Q: The target is a 4-oxalocrotonate tautomerase-like domain-containing protein from Alphaproteobacteria.

Target sequence: MLMKLGAAPVRVRSPGNPWEEKTMPIVTVAIPEGVYTRAQKDTLIGELTDAIVRVGGEKQRAITRVMIQDYPEGNWGSGGKTFVRTPPAGGD

Starting minibinder: QYFVEVKVRFDGDEGYAEIPFRNDDGDITTYIRLSAANPDPKKKKNSKKKRLLKKIARAIIVALENFLKKLSQ

Structure prediction before any mutation:
């Protein structure tokens, strides 16, 4: 198409959506194990997927990946200290 | 310091945003990394893709904030 530029064109952007160029949204969530229940994780996945769909359109829903990585107690460091959700009682 | 602000990169396979959330003690208790594979890493118009990633990152932040509020009831 021979382009003529000069006016303020109003374009229908059918192609050129970056998410339609085989770009899959990937959301990775790192959380300590035991902080969230299964139901809360399901909600989180849905909420994060909805947020991406709100920006990119409903076609993004089927290709959005949300991956939750639980880190076992003891495998999560913060400020040089191991973070634990519930300190051991010591008496086991 | 392990707290990071949202980073938006637009380099092929490494377009991402990182969102750490801290508790009252300053510990990061949730860390979200949004990434998207870039099908054309050499293309111009990186500014437009950066704006899209920023919009997504903001939407992710709002969604996480709402989620965390529900936990605290």
């Amino acid at each position: 198409m021979l382009m003529k530029l000069g006016a303020a064109p109003v374009r229908v952007r059918s192609p050129g959506n970056p998410w339609e160029e085989k770009t899959m949204p990937i959301v990775t969530v790192a959380i300590p194990e035991g902080v969230y229940t299964r139901a809360q994780k399901d909600t989180l996945i849905g909420e994060l997927t909805d947020a991406i769909v709100r920006v990119g359109g409903e076609k993004q829903r089927a290709i959005t990946r949300v991956m939750i990585q639980d880190y076992p107690e003891g495998n999560w460091g913060s400020g040089g200290k191991t973070f634990v959700r519930t300190p051991p009682a010591g008496g086991d | 310091q392990y707290f990071v602000e949202v980073k938006v990169r637009f380099d092929g396979d490494e377009g991402y945003a990182e969102i750490p959330f801290r508790n009252d003690d300053g510990d990061i208790t949730t860390y979200i990394r949004l990434s998207a594979a870039n099908p054309d890493p050499k293309k111009k118009k990186n500014s437009k893709k950066k704006r899209l990633l920023k919009k997504i990152a903001r939407a992710i932040i709002v969604a996480l904030e709402n989620f965390l509020k529900k936990l605290s009831q």

A: All structures and outcomes here are computed predictions, untested by experiment.

Q: What does L52V/L64F/F67P do to the binder?

A: This mutant is predicted to bind far worse than the start. Originally, binder F67 rests against target Y36, Q40, T43 and L44, while binder L52 meets target W19 and binder L64 grazes target L44. The mutant cannot be placed reliably. Proline may disrupt the helix carrying all three positions, though its effect is not isolated.

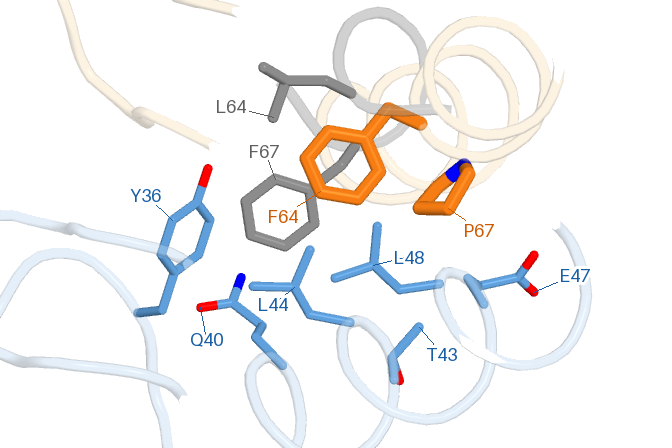
F67P and L64F near target Y36, Q40, T43 and L44, with old side chains gray, new ones orange and target residues blue. In every panel, a dashed line is a polar contact in that particular model; the text counts only contacts that most of the models share.

Q: What about N38Y?

A: Predicted binding is about the same. This loop asparagine has no lasting target contact, and tyrosine only brushes target T23 as the binder shifts.

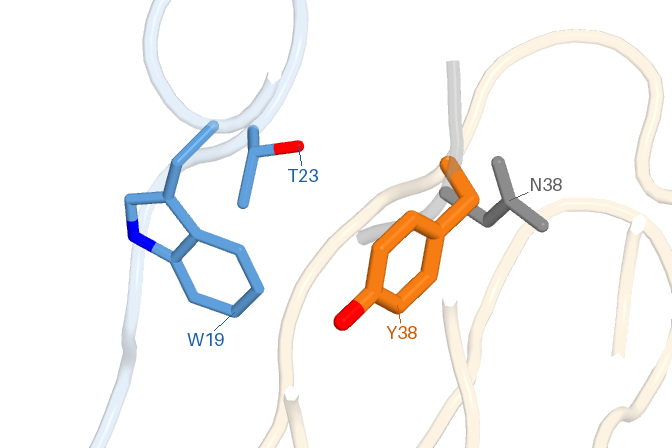
N38Y near target W19 and T23.

Q: And T29S/A36L/F67M?

A: It is about as likely to bind, by the model. On the binder's strand, L36 settles against target T23 and P25, where alanine made little contact, but S29 gives up target F83. Binder M67 keeps only target T43 and L44, and the salt bridge from binder K70 to target E47 disappears. Gains and losses may cancel.

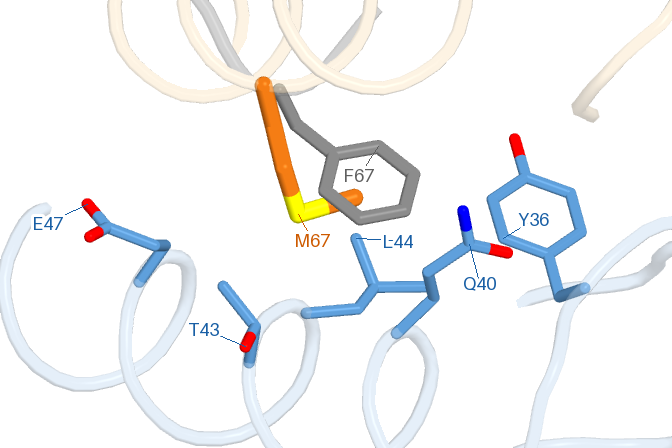
F67M beside target Y36, Q40, T43, L44 and E47.

Q: How does Y31I fare?

A: There is little predicted change. This strand position keeps its backbone hydrogen bond to target A30, while its side chain switches from target A30 to W76. As the binder shifts, its I32 gains target L48 and its L52 loses target W19.

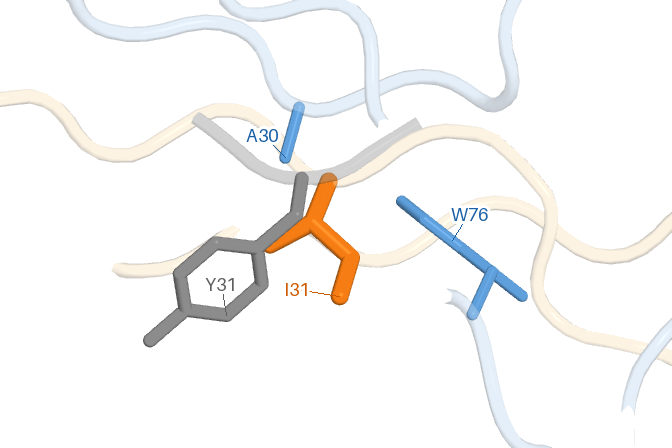
Y31I with target A30 and W76.

Q: What happens with Y31H/L52A?

A: The mutant is predicted to bind about equally well. Binder position 31 loses target A30 and position 52 loses target W19, with no stable replacements. The binder sits differently altogether, and these contacts do not explain the unchanged outcome.

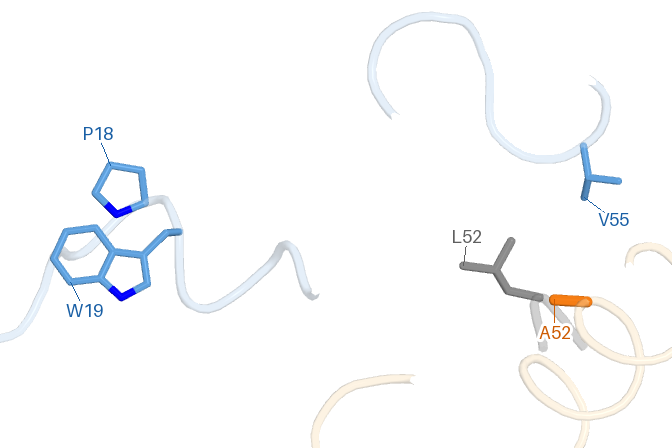
L52A near target P18, W19 and V55.

Q: And F67M by itself?

A: By the model, it is less likely to bind than the start, which remains the running best. The ring's packing against target Y36, Q40, T43 and L44 gives way to an uncertain placement. Flexible methionine probably fills that site less well, so the accompanying mutations in T29S/A36L/F67M may compensate for it.

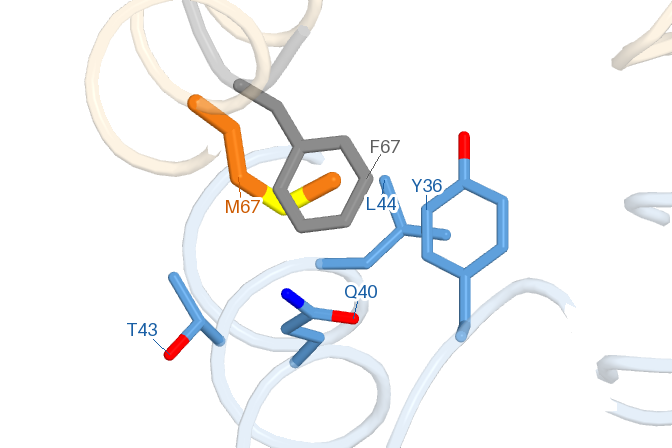
F67M with target Y36, Q40, T43 and L44.

Q: What does R33V/I56M/L64M do?

A: It is predicted to bind better and becomes the running best. On the helix, binder I56 meets only target V55, whereas M56 also reaches target P25 and I52. Binder M64 firms up a faint contact with target L44, and binder V33 retains the backbone hydrogen bond to target T28. Fuller hydrophobic packing may outweigh the lost packing on target W19, but no single mutation can take the credit.

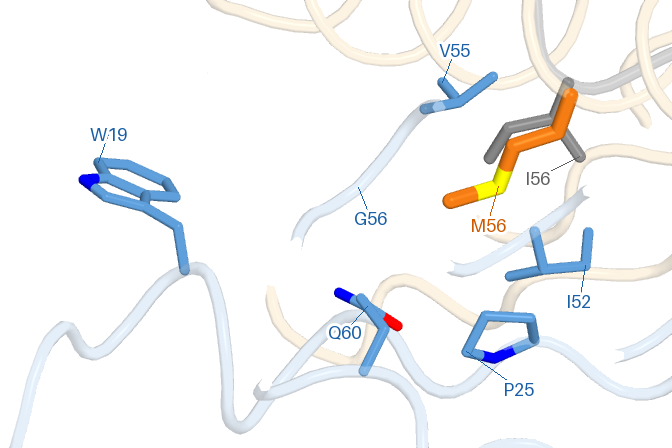
I56M among target W19, P25, I52 and V55.

Q: How about A59S/L68Q?

A: This mutant is more likely to bind, by the model, and both mutations carry forward. Like alanine, binder S59 fits against target A51, but it adds a hydrogen bond to that residue's backbone. Binder Q68 grazes target Y36 just as leucine does, and binder I28 gains a backbone hydrogen bond to target W76. The small hydroxyl is a plausible contributor, though the two helix mutations are not separated.

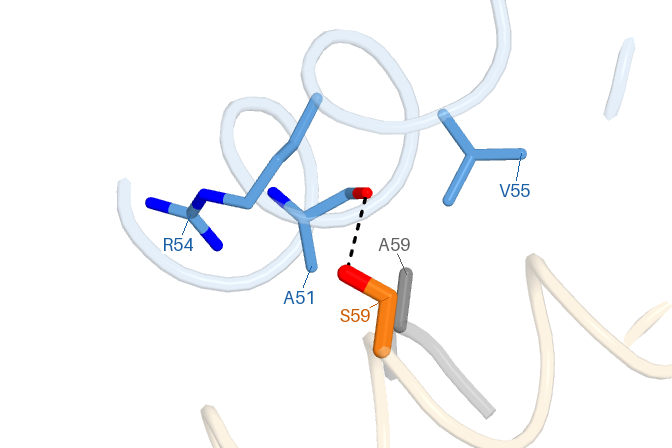
A59S beside target A51, R54 and V55.

Q: And A37E?

A: Predicted binding stays level, so it is not kept. At the strand's end, alanine's backbone hydrogen bond to target T23 gives way to glancing contacts with target W19 and T23.

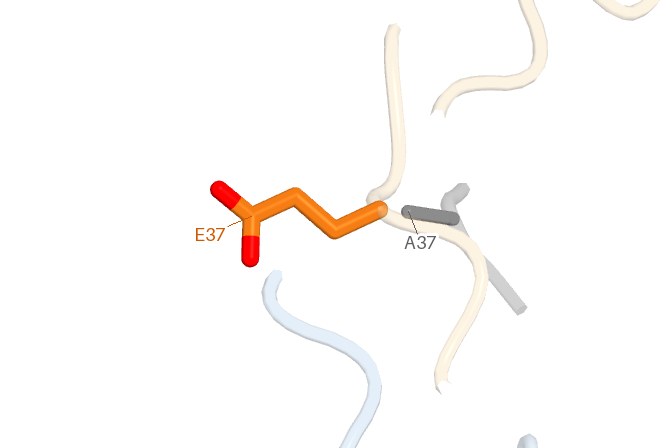
A37E, with no target residue near enough to draw.

Q: What about K49R?

A: It is about as likely to bind as the running best, by the model, and is set aside. Neither positively charged side chain steadily engages the target from this helix position.

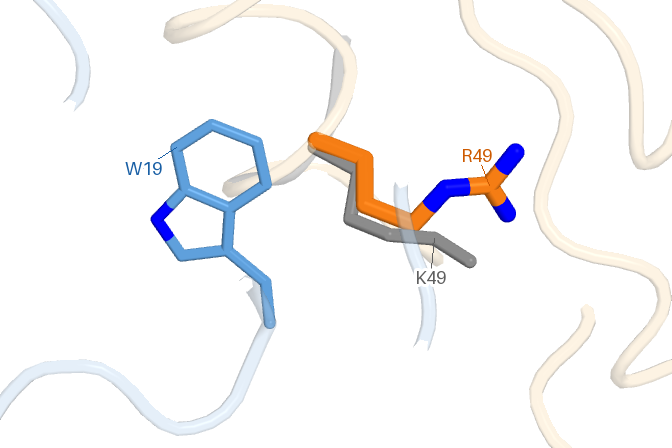
K49R with target W19.

Q: What comes of A36I?

A: The mutant is predicted to bind better, making it the running best. Alanine only skims target T23 and M24, while isoleucine nestles against target T23 and P25. Its larger, branched side chain suits a strand and probably fills spare room beside this target loop. The gain comes despite binder I28 losing its hydrogen bond to target W76.

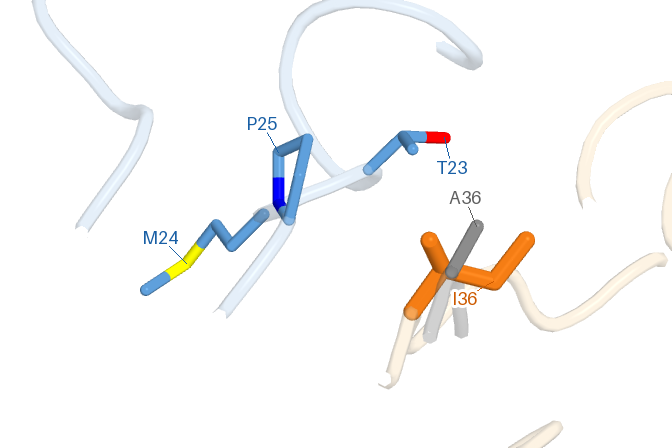
A36I beside target T23, M24 and P25.

Q: And Y31I on this background?

A: Here it is predicted to bind better, and it is kept. Tyrosine's backbone hydrogen bond to target A30 is preserved, and isoleucine adds packing against target W76. Binder I28 regains its bond to that tryptophan, and binder T29 picks up target P32. The same mutation is neutral in the starting design, so its value appears to depend on how the surrounding interface sits.

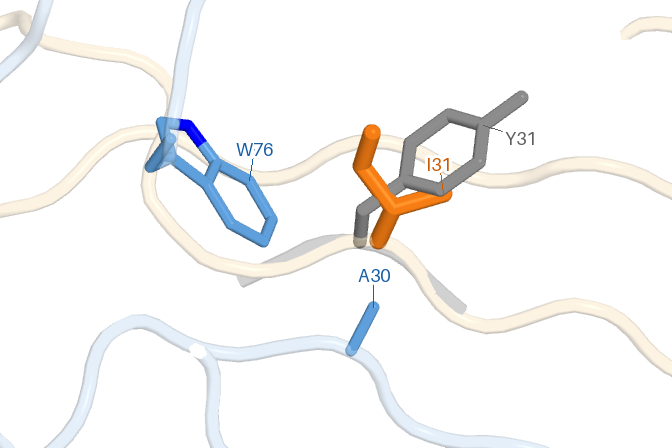
Y31I beside target A30 and W76.

Q: How does T29I/I36L/A37P compare?

A: By the model, it is less likely to bind than the running best. Binder position 29 loosens against target P32 and F83, and binder L36 keeps target P25 but loses T23. Binder P37 sits closer against target M24, while binder T30 loses its hydrogen bond to target Y36. Looser packing or a proline-distorted strand could be responsible.

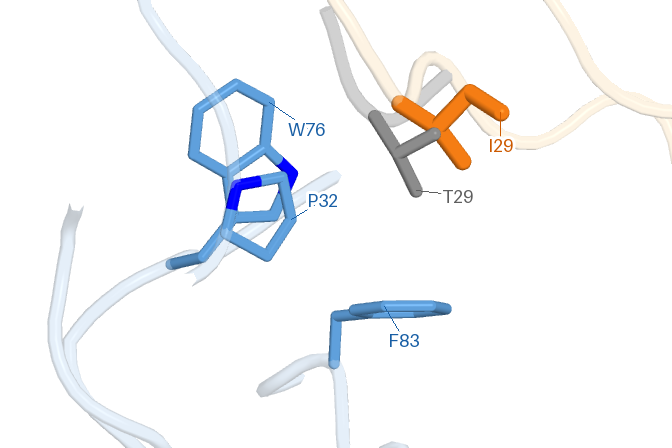
T29I near target P32, W76 and F83.

Q: What about A63G/Q68E?

A: This pair is predicted to bind worse. Binder position 63 has only light contacts, moving from target E47 and A51 to E47 and R54, and binder E68 stops grazing target Y36. Some contacts appear elsewhere, but binder T30 again loses its hydrogen bond. Glycine may destabilize the helix, although the added charge could also matter.

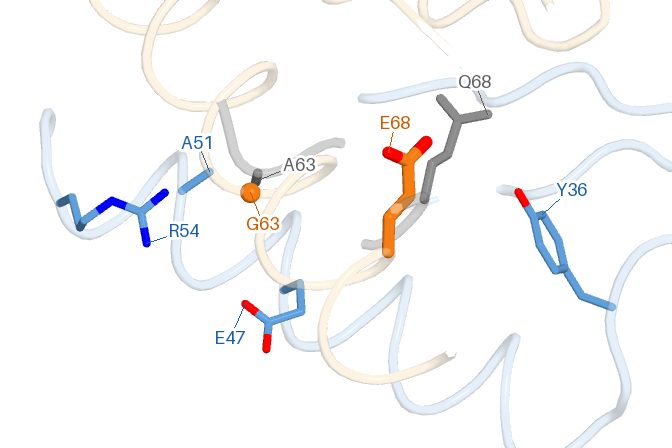
A63G and Q68E with target Y36, E47, A51 and R54.

Q: And I28T?

A: Predicted binding hardly moves, and the running best stands. This loop position bonds to target W76 through its backbone, which either residue can supply. Binder T30's bond to target Y36 vanishes here too, suggesting that this loss alone need not be costly.

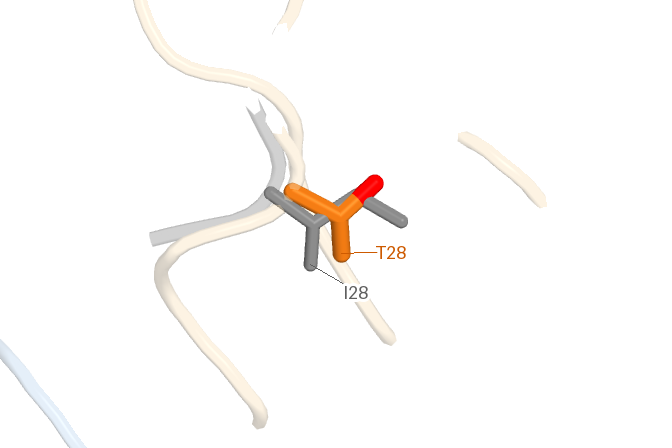
I28T, with no target residue close enough to show.

Q: What does I31E/V33Q/L52H do?

A: It is far less likely to bind, by the model. The strand's backbone bonds to target A30 and T28 survive, but binder E31 loses the packing against target W76. Binder T29 loses target P32, and binder T30 its hydrogen bond. Binder H52 leans on target W19 and V55, more contact than leucine makes. Replacing two strand-favoring hydrophobic residues with polar ones may outweigh that gain.

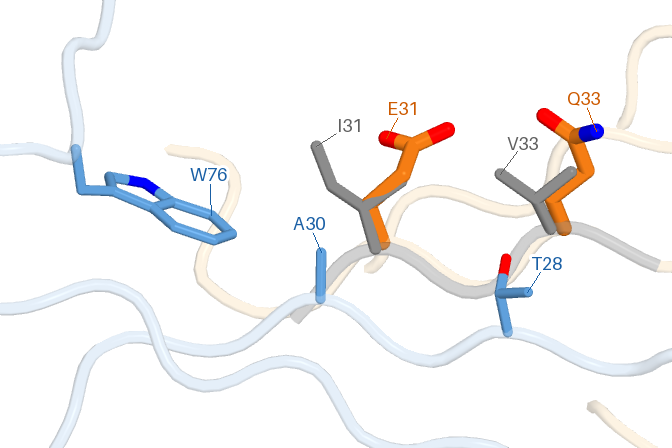
I31E and V33Q near target T28, A30 and W76.

Q: How about I32R/F67Y?

A: The mutant is predicted to bind much worse. Binder I32 lies against target V29 and L48, whereas arginine finds no steady partner, and nearby contacts with target P32, W76 and F83 fall away. Binder Y67 preserves phenylalanine's contacts and adds a hydrogen bond to target Q40's backbone. That points to a charge at a hydrophobic site as the likelier cause, without isolating it.

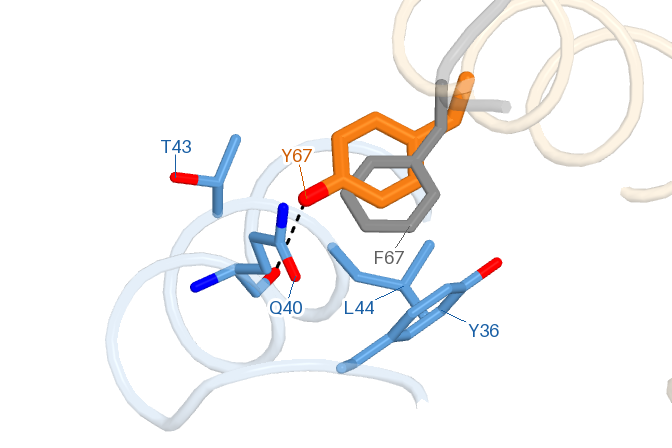
F67Y among target Y36, Q40, T43 and L44.

Q: And T30Y?

A: By the model, this mutant is far less likely to bind. Tyrosine still meets target I31 but lacks threonine's hydrogen bond to target Y36. Binder T29 also loses target P32 and F83, and binder I32 loses target L48. Since I28T tolerates losing that hydrogen bond, the bulky ring probably hurts by displacing its strand neighbors.

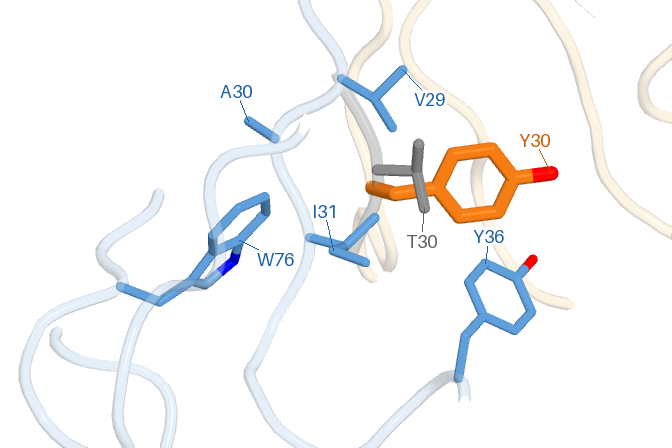
T30Y near target V29, A30, I31, Y36 and W76.

Q: Which design is best overall?

A: It carries Y31I/R33V/A36I/I56M/A59S/L64M/L68Q and is predicted to bind far better than the start, with a confidently modelled interface.

Its sequence: QYFVEVKVRFDGDEGYAEIPFRNDDGDITTIIVLSIANPDPKKKKNSKKKRLLKKMARSIIVAMENFQKKLSQ

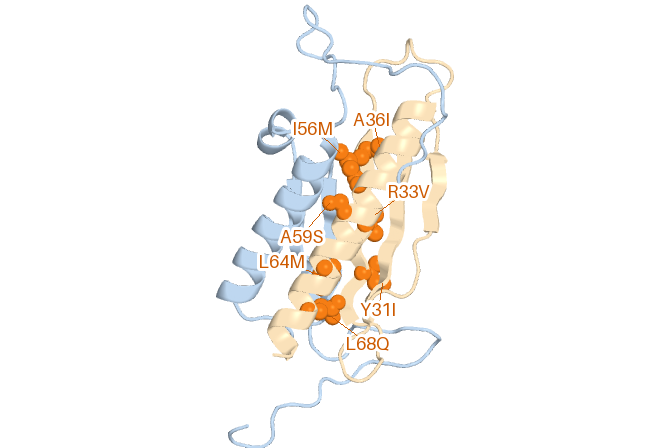
The whole final complex, with the target pale blue, the binder pale orange and side chains differing from the start as orange spheres.

Q: What does this target want from a binder?

A: The predictions favor a strand paired with the target's own, through backbone bonds from binder positions 31, 33 and 35 to target A30, T28 and I26. Branched hydrophobic side chains suit that strand: binder I31 against target W76, binder I32 against target V29 and L48, and binder I36 against target T23 and P25. Compact threonine suits binder position 30, bonding to target Y36.

On the binder's helix, they favor hydrophobic M56 and I60 around target I52, and an aromatic ring at 67 against target Y36, Q40, T43 and L44, supported by binder L71. Small binder S59 fits against target A51, though it and M56 are favored only within combined mutations.

The predictions argue against bulk at binder position 30 and methionine alone at 67. Less certainly, because the evidence comes from combinations, they disfavor charge at 31 or 32, and proline or glycine within the contacting helix.